# A minibinder for an HTH hxlR-type domain-containing protein

Our target was an HTH hxlR-type domain-containing protein from Hyphomicrobiales.

Target sequence: MFDFCSSMTEEQDGRARELIERAAAKWPLRILHVLSDAGAPLRFSRLMERVEGISQKVLTQTLRTLERDGLVIRTLYPQVPPRVEYELTPLGHDLLMQVVSLWRWIVEHLDDFDARKAVKLTAARG

Starting binder sequence: SDELMMMVIGFFLQNLLILMKFVDENKDNFSDEELEKYFEEESKPNKKEFKKDYKKIAGDKFSDEEIKKIADKVEQISLDFIYLLLQ

This is the structural model for those sequences.
């Protein structure tokens, strides 16, 4: 059984699980990564090009969710036709970095968890 | 590439959610075989989608069999991690 921290309330645990569920969905991390890599706001069409295989409908829905969660900022520029851009919030950037760090930590510490796998991974290196 | 790593991480997180759900629902009343059978069945849609997406990006570098091995390895890492946390 997971006991993340004895100090976590049930409400905090529930909120954390919801965030993890969103990060685990097929598209959110890829969208966050594209926005992080760009280092600047991107228009919808640029996002579609960079997130290979995503449909317009799914990208629209996912961006709405990420905006609601405070991970992405949507900016409307009043012009003709209207221009909309998306960029990562500081929270969105931090979430992405934390998830990547967790994965790297797990992979780096597999040797500590399973000595037989550690020997096999080292021997198969290259 | 960073894009492939994001796909791997996403798949790993999906695996953890499946495994954690089973553990939460069953507490200490299950065998390893029961957990692994549940995981194998519940992960099928995500695994299929992961392999398809991975092939789109890296199919010129990896065969279908190599991509399957990558997916299998991520699943095994997911299981190993859960087993460690349950000890």
């Amino acid at each position: 059984m997971f006991d993340f921290c004895s100090s976590m309330t049930e409400e905090q645990d529930g909120r954390a699980r919801e965030l993890i569920e969103r990060a685990a969905a097929k598209w959110p991390l890829r969208i966050l990564h594209v926005l992080s890599d760009a280092g600047a706001p991107l228009r919808f069409s640029r996002l579609m090009e960079r997130v290979e295989g995503i449909s317009q409908k799914v990208l629209t829905q996912t961006l709405r969710t990420l905006e609601r969660d405070g991970l992405v900022i949507r900016t409307l520029y009043p012009q003709v036709p209207p221009r909309v851009e998306y960029e990562l919030t500081p929270l969105g950037h931090d979430l992405l970095m934390q998830v990547v760090s967790l994965w790297r930590w797990i992979v780096e510490h597999l040797d500590d968890f399973d000595a037989r796998k550690a020997v096999k991974l080292t021997a198969a290196r290259g | 590439s960073d894009e492939l790593m994001m796909m791997v991480i996403g798949f790993f997180l999906q695996n953890l959610l499946i495994l954690m759900k089973f553990v939460d629902e069953n507490k200490d009343n299950f065998s390893d075989e029961e957990l692994e059978k549940y995981f194998e069945e519940e992960s099928k849609p995500n695994k299929k989608e992961f392999k398809k997406d991975y092939k789109k990006i890296a199919g010129d570098k990896f065969s279908d069999e190599e991509i399957k091995k990558i997916a299998d390895k991520v699943e095994q890492i997911s299981l190993d991690f859960i087993y460690l946390l349950l000890q």

Every structure and outcome here came from a structural model, so take them as plausible predictions that no experiment has checked.

## The binder's third helix

Our first candidate was I77N. In the binder's third helix, I77 rested against the target's W103 and L110. The candidate underperformed the starting design, our first baseline, in silico. The model could not place it with confidence, probably because a polar amide made a poor partner for those greasy side chains.

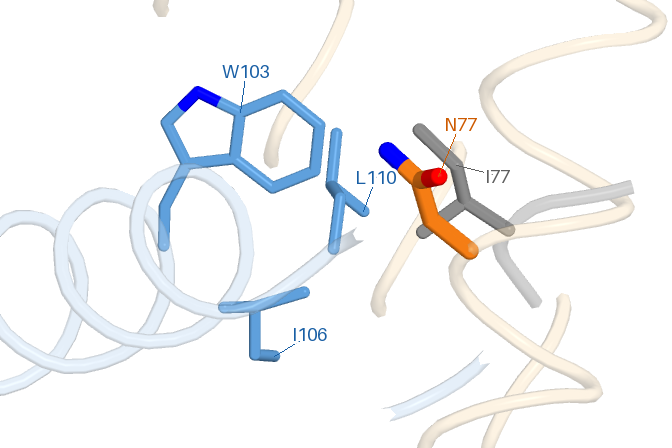
I77N beside target W103, I106 and L110, with the old side chain in gray, the new one in orange and target residues in blue. Here and below, any dashes link polar atoms that lie close in one sampled model; a bond that most other predictions lack is treated as absent in the text.

Two turns along came L84F, at a leucine that touched target F113. This one outperformed the baseline in silico and took its place. The phenylalanine kept that partner, perhaps offering it a broader, aromatic surface, and binder D80 no longer sat near the like-charged target D114.

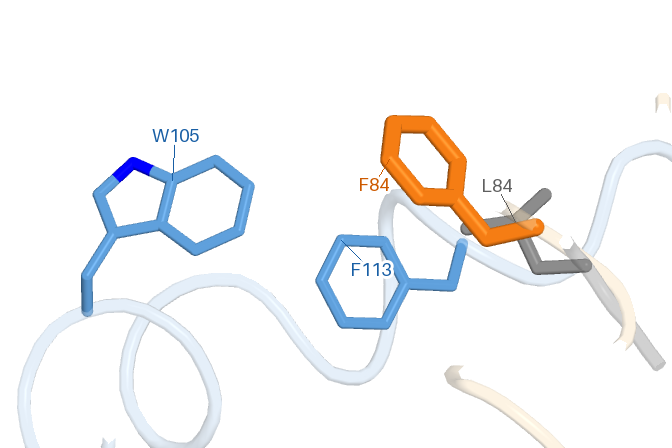
L84F with target W105 and F113.

Next, I77E put an acid in place of the isoleucine lying against target W103 and L110. It underperformed in silico. Glutamate still reached L110 but lost W103. Together with the asparagine result, that suggested a need for a hydrophobic side chain here.

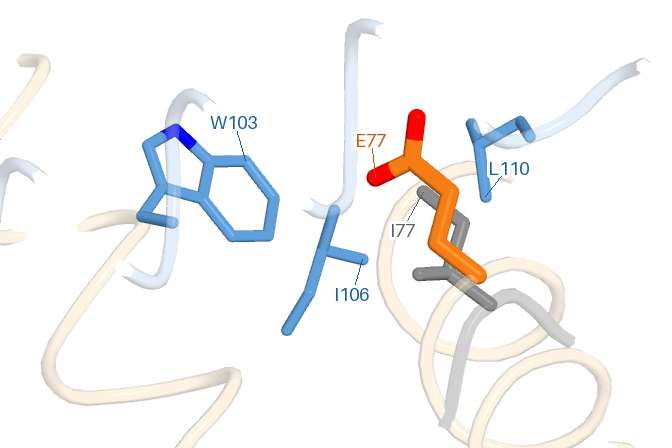
I77E with target W103, I106 and L110.

## The first helix and the loop before it

M5L+M6I changed two binder methionines: M5 grazed target V100, W103 and R104, while M6 leaned on target H33. In silico, the pair outperformed the baseline, and both changes were carried forward. L5 stayed peripheral, whereas I6 met target L29, R30 and H33. Target R30 also traded its salt bridge with binder E3 for one with binder D53. The branched isoleucine may have fitted more snugly, but neither change was tested alone.

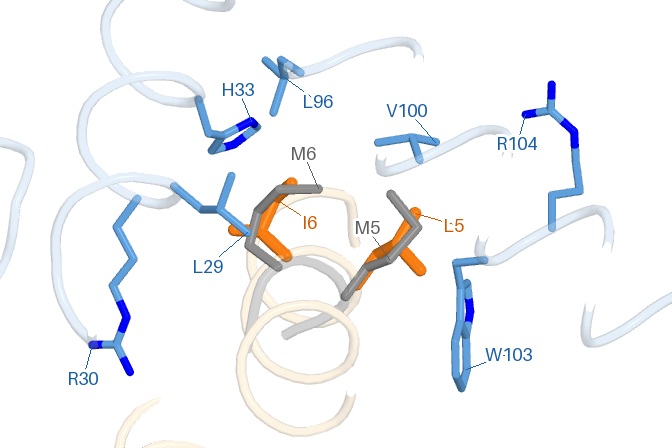
M5L+M6I with target L29, R30, H33, L96, V100, W103 and R104.

L5K then replaced that leucine, which only brushed target V100 and W103. The candidate underperformed badly in silico. Lysine found no lasting partner on the target. A charge may have been unwelcome beside this hydrophobic patch, though such light contacts hardly explained so large a drop.

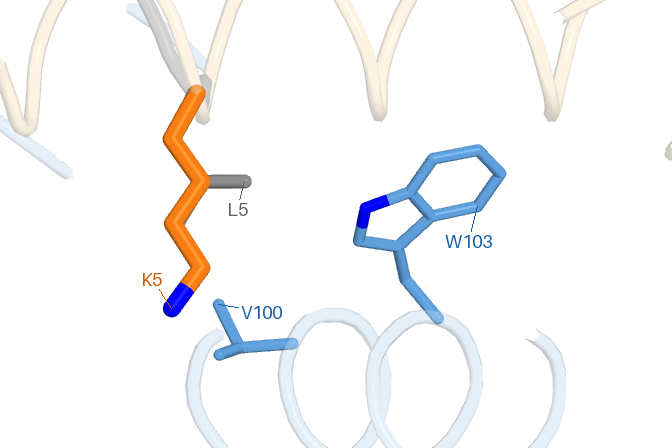
L5K with target V100 and W103.

In I9L+L13W, the original I9 sat against target V100 and W103, and L13 against target A23 and A24. This pair underperformed by a wide margin in silico, and no reliable pose emerged. Tryptophan may have been too bulky for the space over the alanines, or leucine the wrong shape at position 9.

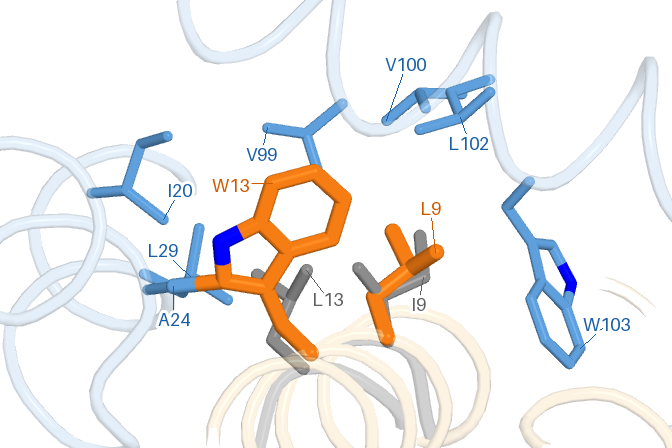
I9L+L13W with target I20, A24, L29, V99, V100, L102 and W103.

D2L altered the binder's opening loop, where the aspartate touched target H33. In silico it underperformed severely. Leucine still touched H33, so the contacts offered no explanation. One possibility was the loss of the stabilizing effect that aspartate often has at the start of a helix.

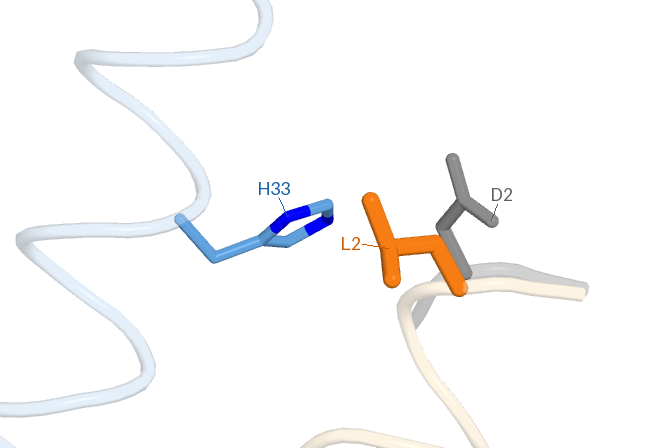
D2L with target H33.

## The target's basic patch and W103

D53P fell in the binder's second helix, where D53 formed salt bridges with target K26 and R30. It greatly underperformed the baseline in silico, and its placement was uncertain. Proline removed the negative charge and probably disturbed the helix too, since it lacks a backbone hydrogen-bond donor.

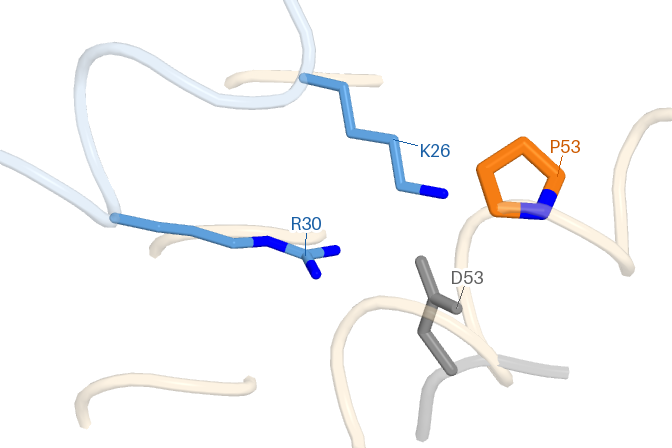
D53P, laid onto the earlier design's pose, with target K26 and R30.

M7A+L86F combined a position that lay against target R30, binder M7, with one that had no regular target partner, L86. The combination underperformed in silico. Alanine scarcely reached R30, and F86 likewise found no partner. The shortened side chain was the likelier cause, although the pairing left that unproven.

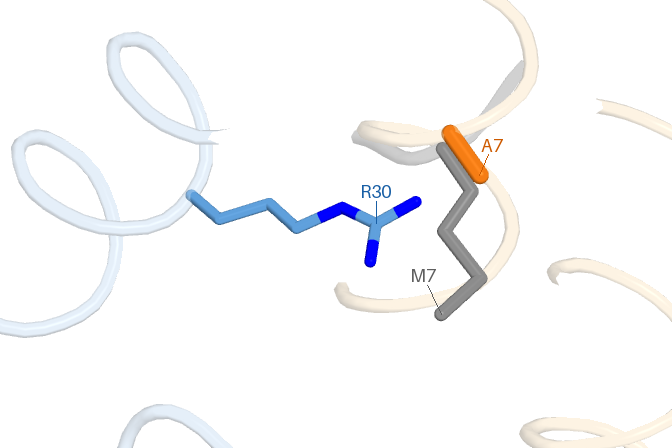
M7A with target R30.

With I9V+V74W, both original residues touched target W103, and I9 also met target V100. Here the candidate underperformed heavily in silico. The model gave no trustworthy arrangement to inspect. A large ring may have crowded W103, the shorter valine may have left a gap, or both.

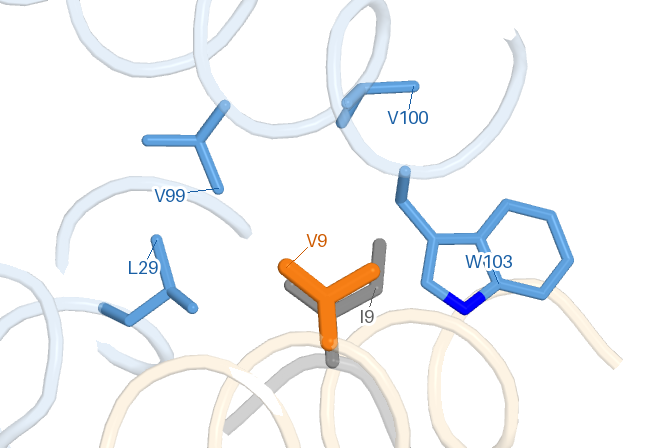
I9V with target L29, V99, V100 and W103.

E49D shortened a second-helix glutamate that lay along target K26 and formed a salt bridge with it. The shorter acid underperformed in silico. It kept the bridge but lost the packing, which suggested that reach mattered here as well as charge.

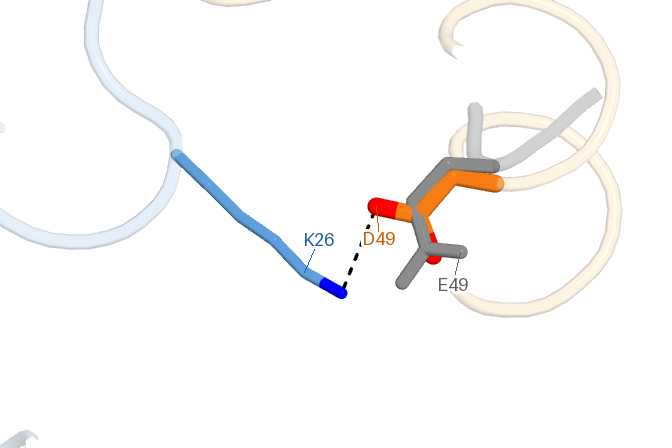
E49D with target K26.

Then came F12R, at a first-helix ring nestled against target W103 and I106. In silico, this candidate underperformed sharply, and it could not be positioned reliably. Arginine probably gave up the ring's close fit while bringing a charge onto a nonpolar surface.

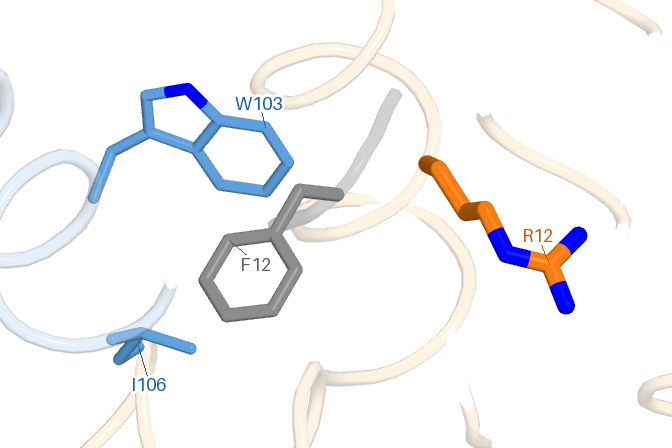
F12R, laid onto the earlier design's pose, with target W103 and I106.

## The target's N-terminal region

L86N made a polar residue of the leucine near the binder's end, which had no consistent target contact. It performed on a par with the baseline in silico and was not kept. Asparagine just skimmed target F2, and binder E3 regained its bridge to target R30. Position 86 seemed to contribute little.

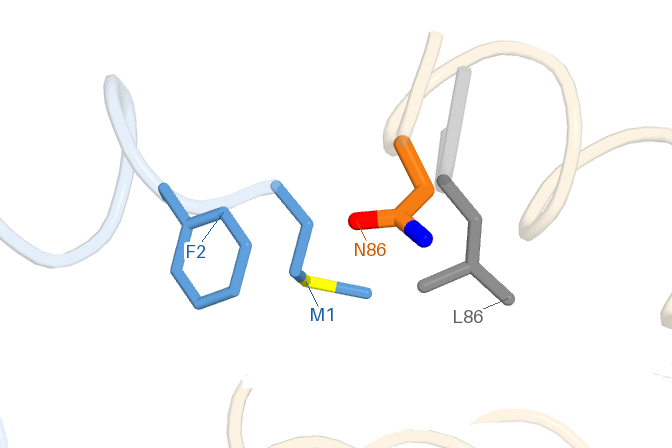
L86N with target M1 and F2.

L17V trimmed a first-helix leucine that touched target I20, E21 and A24. The candidate outperformed the baseline in silico and replaced it. Valine retained only E21, but binder K21 gained a salt bridge to that same target glutamate, and binder L13 reached target L29. The smaller side chain may have let its neighbours settle closer.

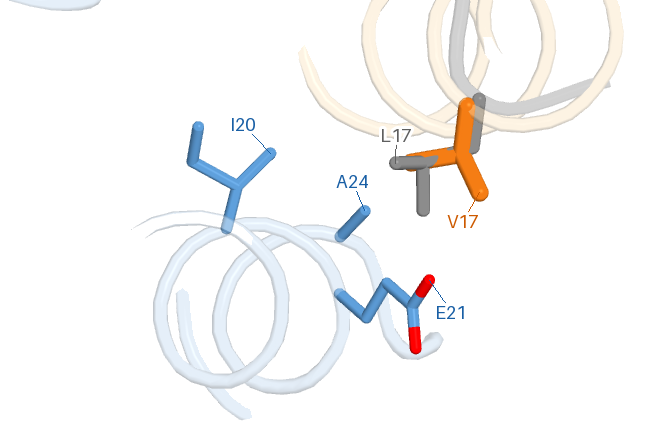
L17V with target I20, E21 and A24.

## Salt bridges and the hydrophobic patch

D24R+D53E changed two binder acids: D24 paired with target R17, and D53 with target K26 and R30. Together the changes underperformed in silico. E53 preserved both bridges, but R24 put a positive charge beside R17, and the new contacts of binder L13 and K21 disappeared. Repulsion was a plausible cause, though neither change was isolated.

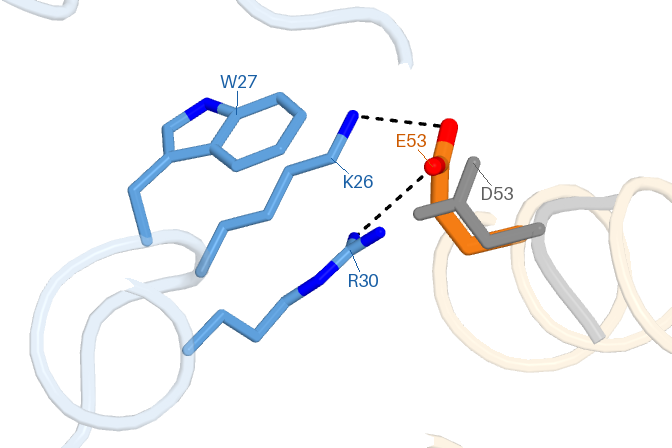
D53E with target K26, W27 and R30.

V74L enlarged a third-helix valine that rested on target W103. In silico, it underperformed the baseline. Leucine touched the same tryptophan, so the contacts left the reason open. Limited room would fit both this result and the earlier pair containing V74W.

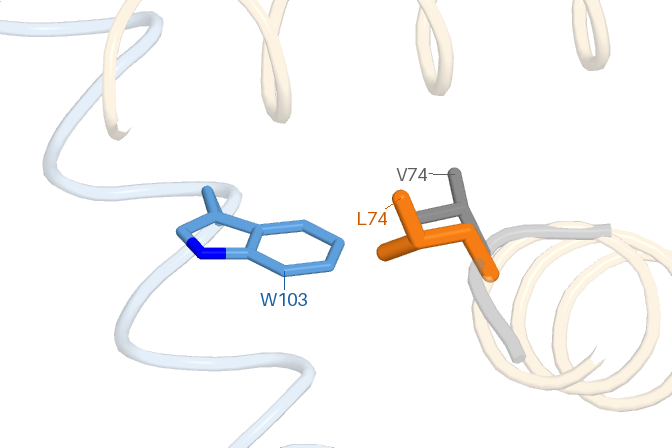
V74L with target W103.

## The whole interface

The best candidate overall carried M5L+M6I+L17V+L84F. It far outperformed the starting design in silico, and its interface was predicted with confidence.

Final binder sequence: SDELLIMVIGFFLQNLVILMKFVDENKDNFSDEELEKYFEEESKPNKKEFKKDYKKIAGDKFSDEEIKKIADKVEQISLDFIYFLLQ

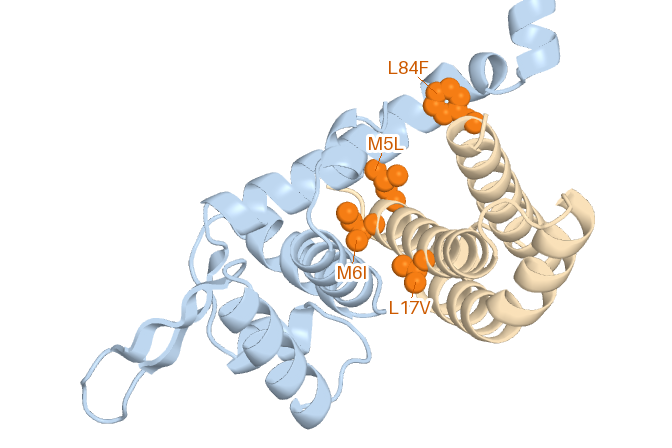
The final complex, with the target in pale blue, the binder in pale orange and the side chains that differ from the start as orange spheres.

So what did this target want from a binder? The predictions favored hydrophobic cover for target W103 and its neighbours, supplied by binder V8, I9, F12, V74 and I77, with aromatic F81 and F84 against target F113. Along the first helix, they favored compact, branched side chains: valine at 17 and, tested together with L5, isoleucine at 6.

They also favored complementary charges: binder D24 facing target R17, a full-length glutamate at 49 facing target K26, and D53 facing target K26 and R30. Aspartate was preferred to leucine at binder position 2, while position 86 tolerated a polar residue.

On the binder, the predictions argued against polar or charged residues at 77, positive charges at 5 and 12, proline at 53 and extra bulk at 74. Less certainly, because the changes came in pairs, they also discouraged shortening M7, reshaping I9, enlarging L13 and reversing the charge of D24.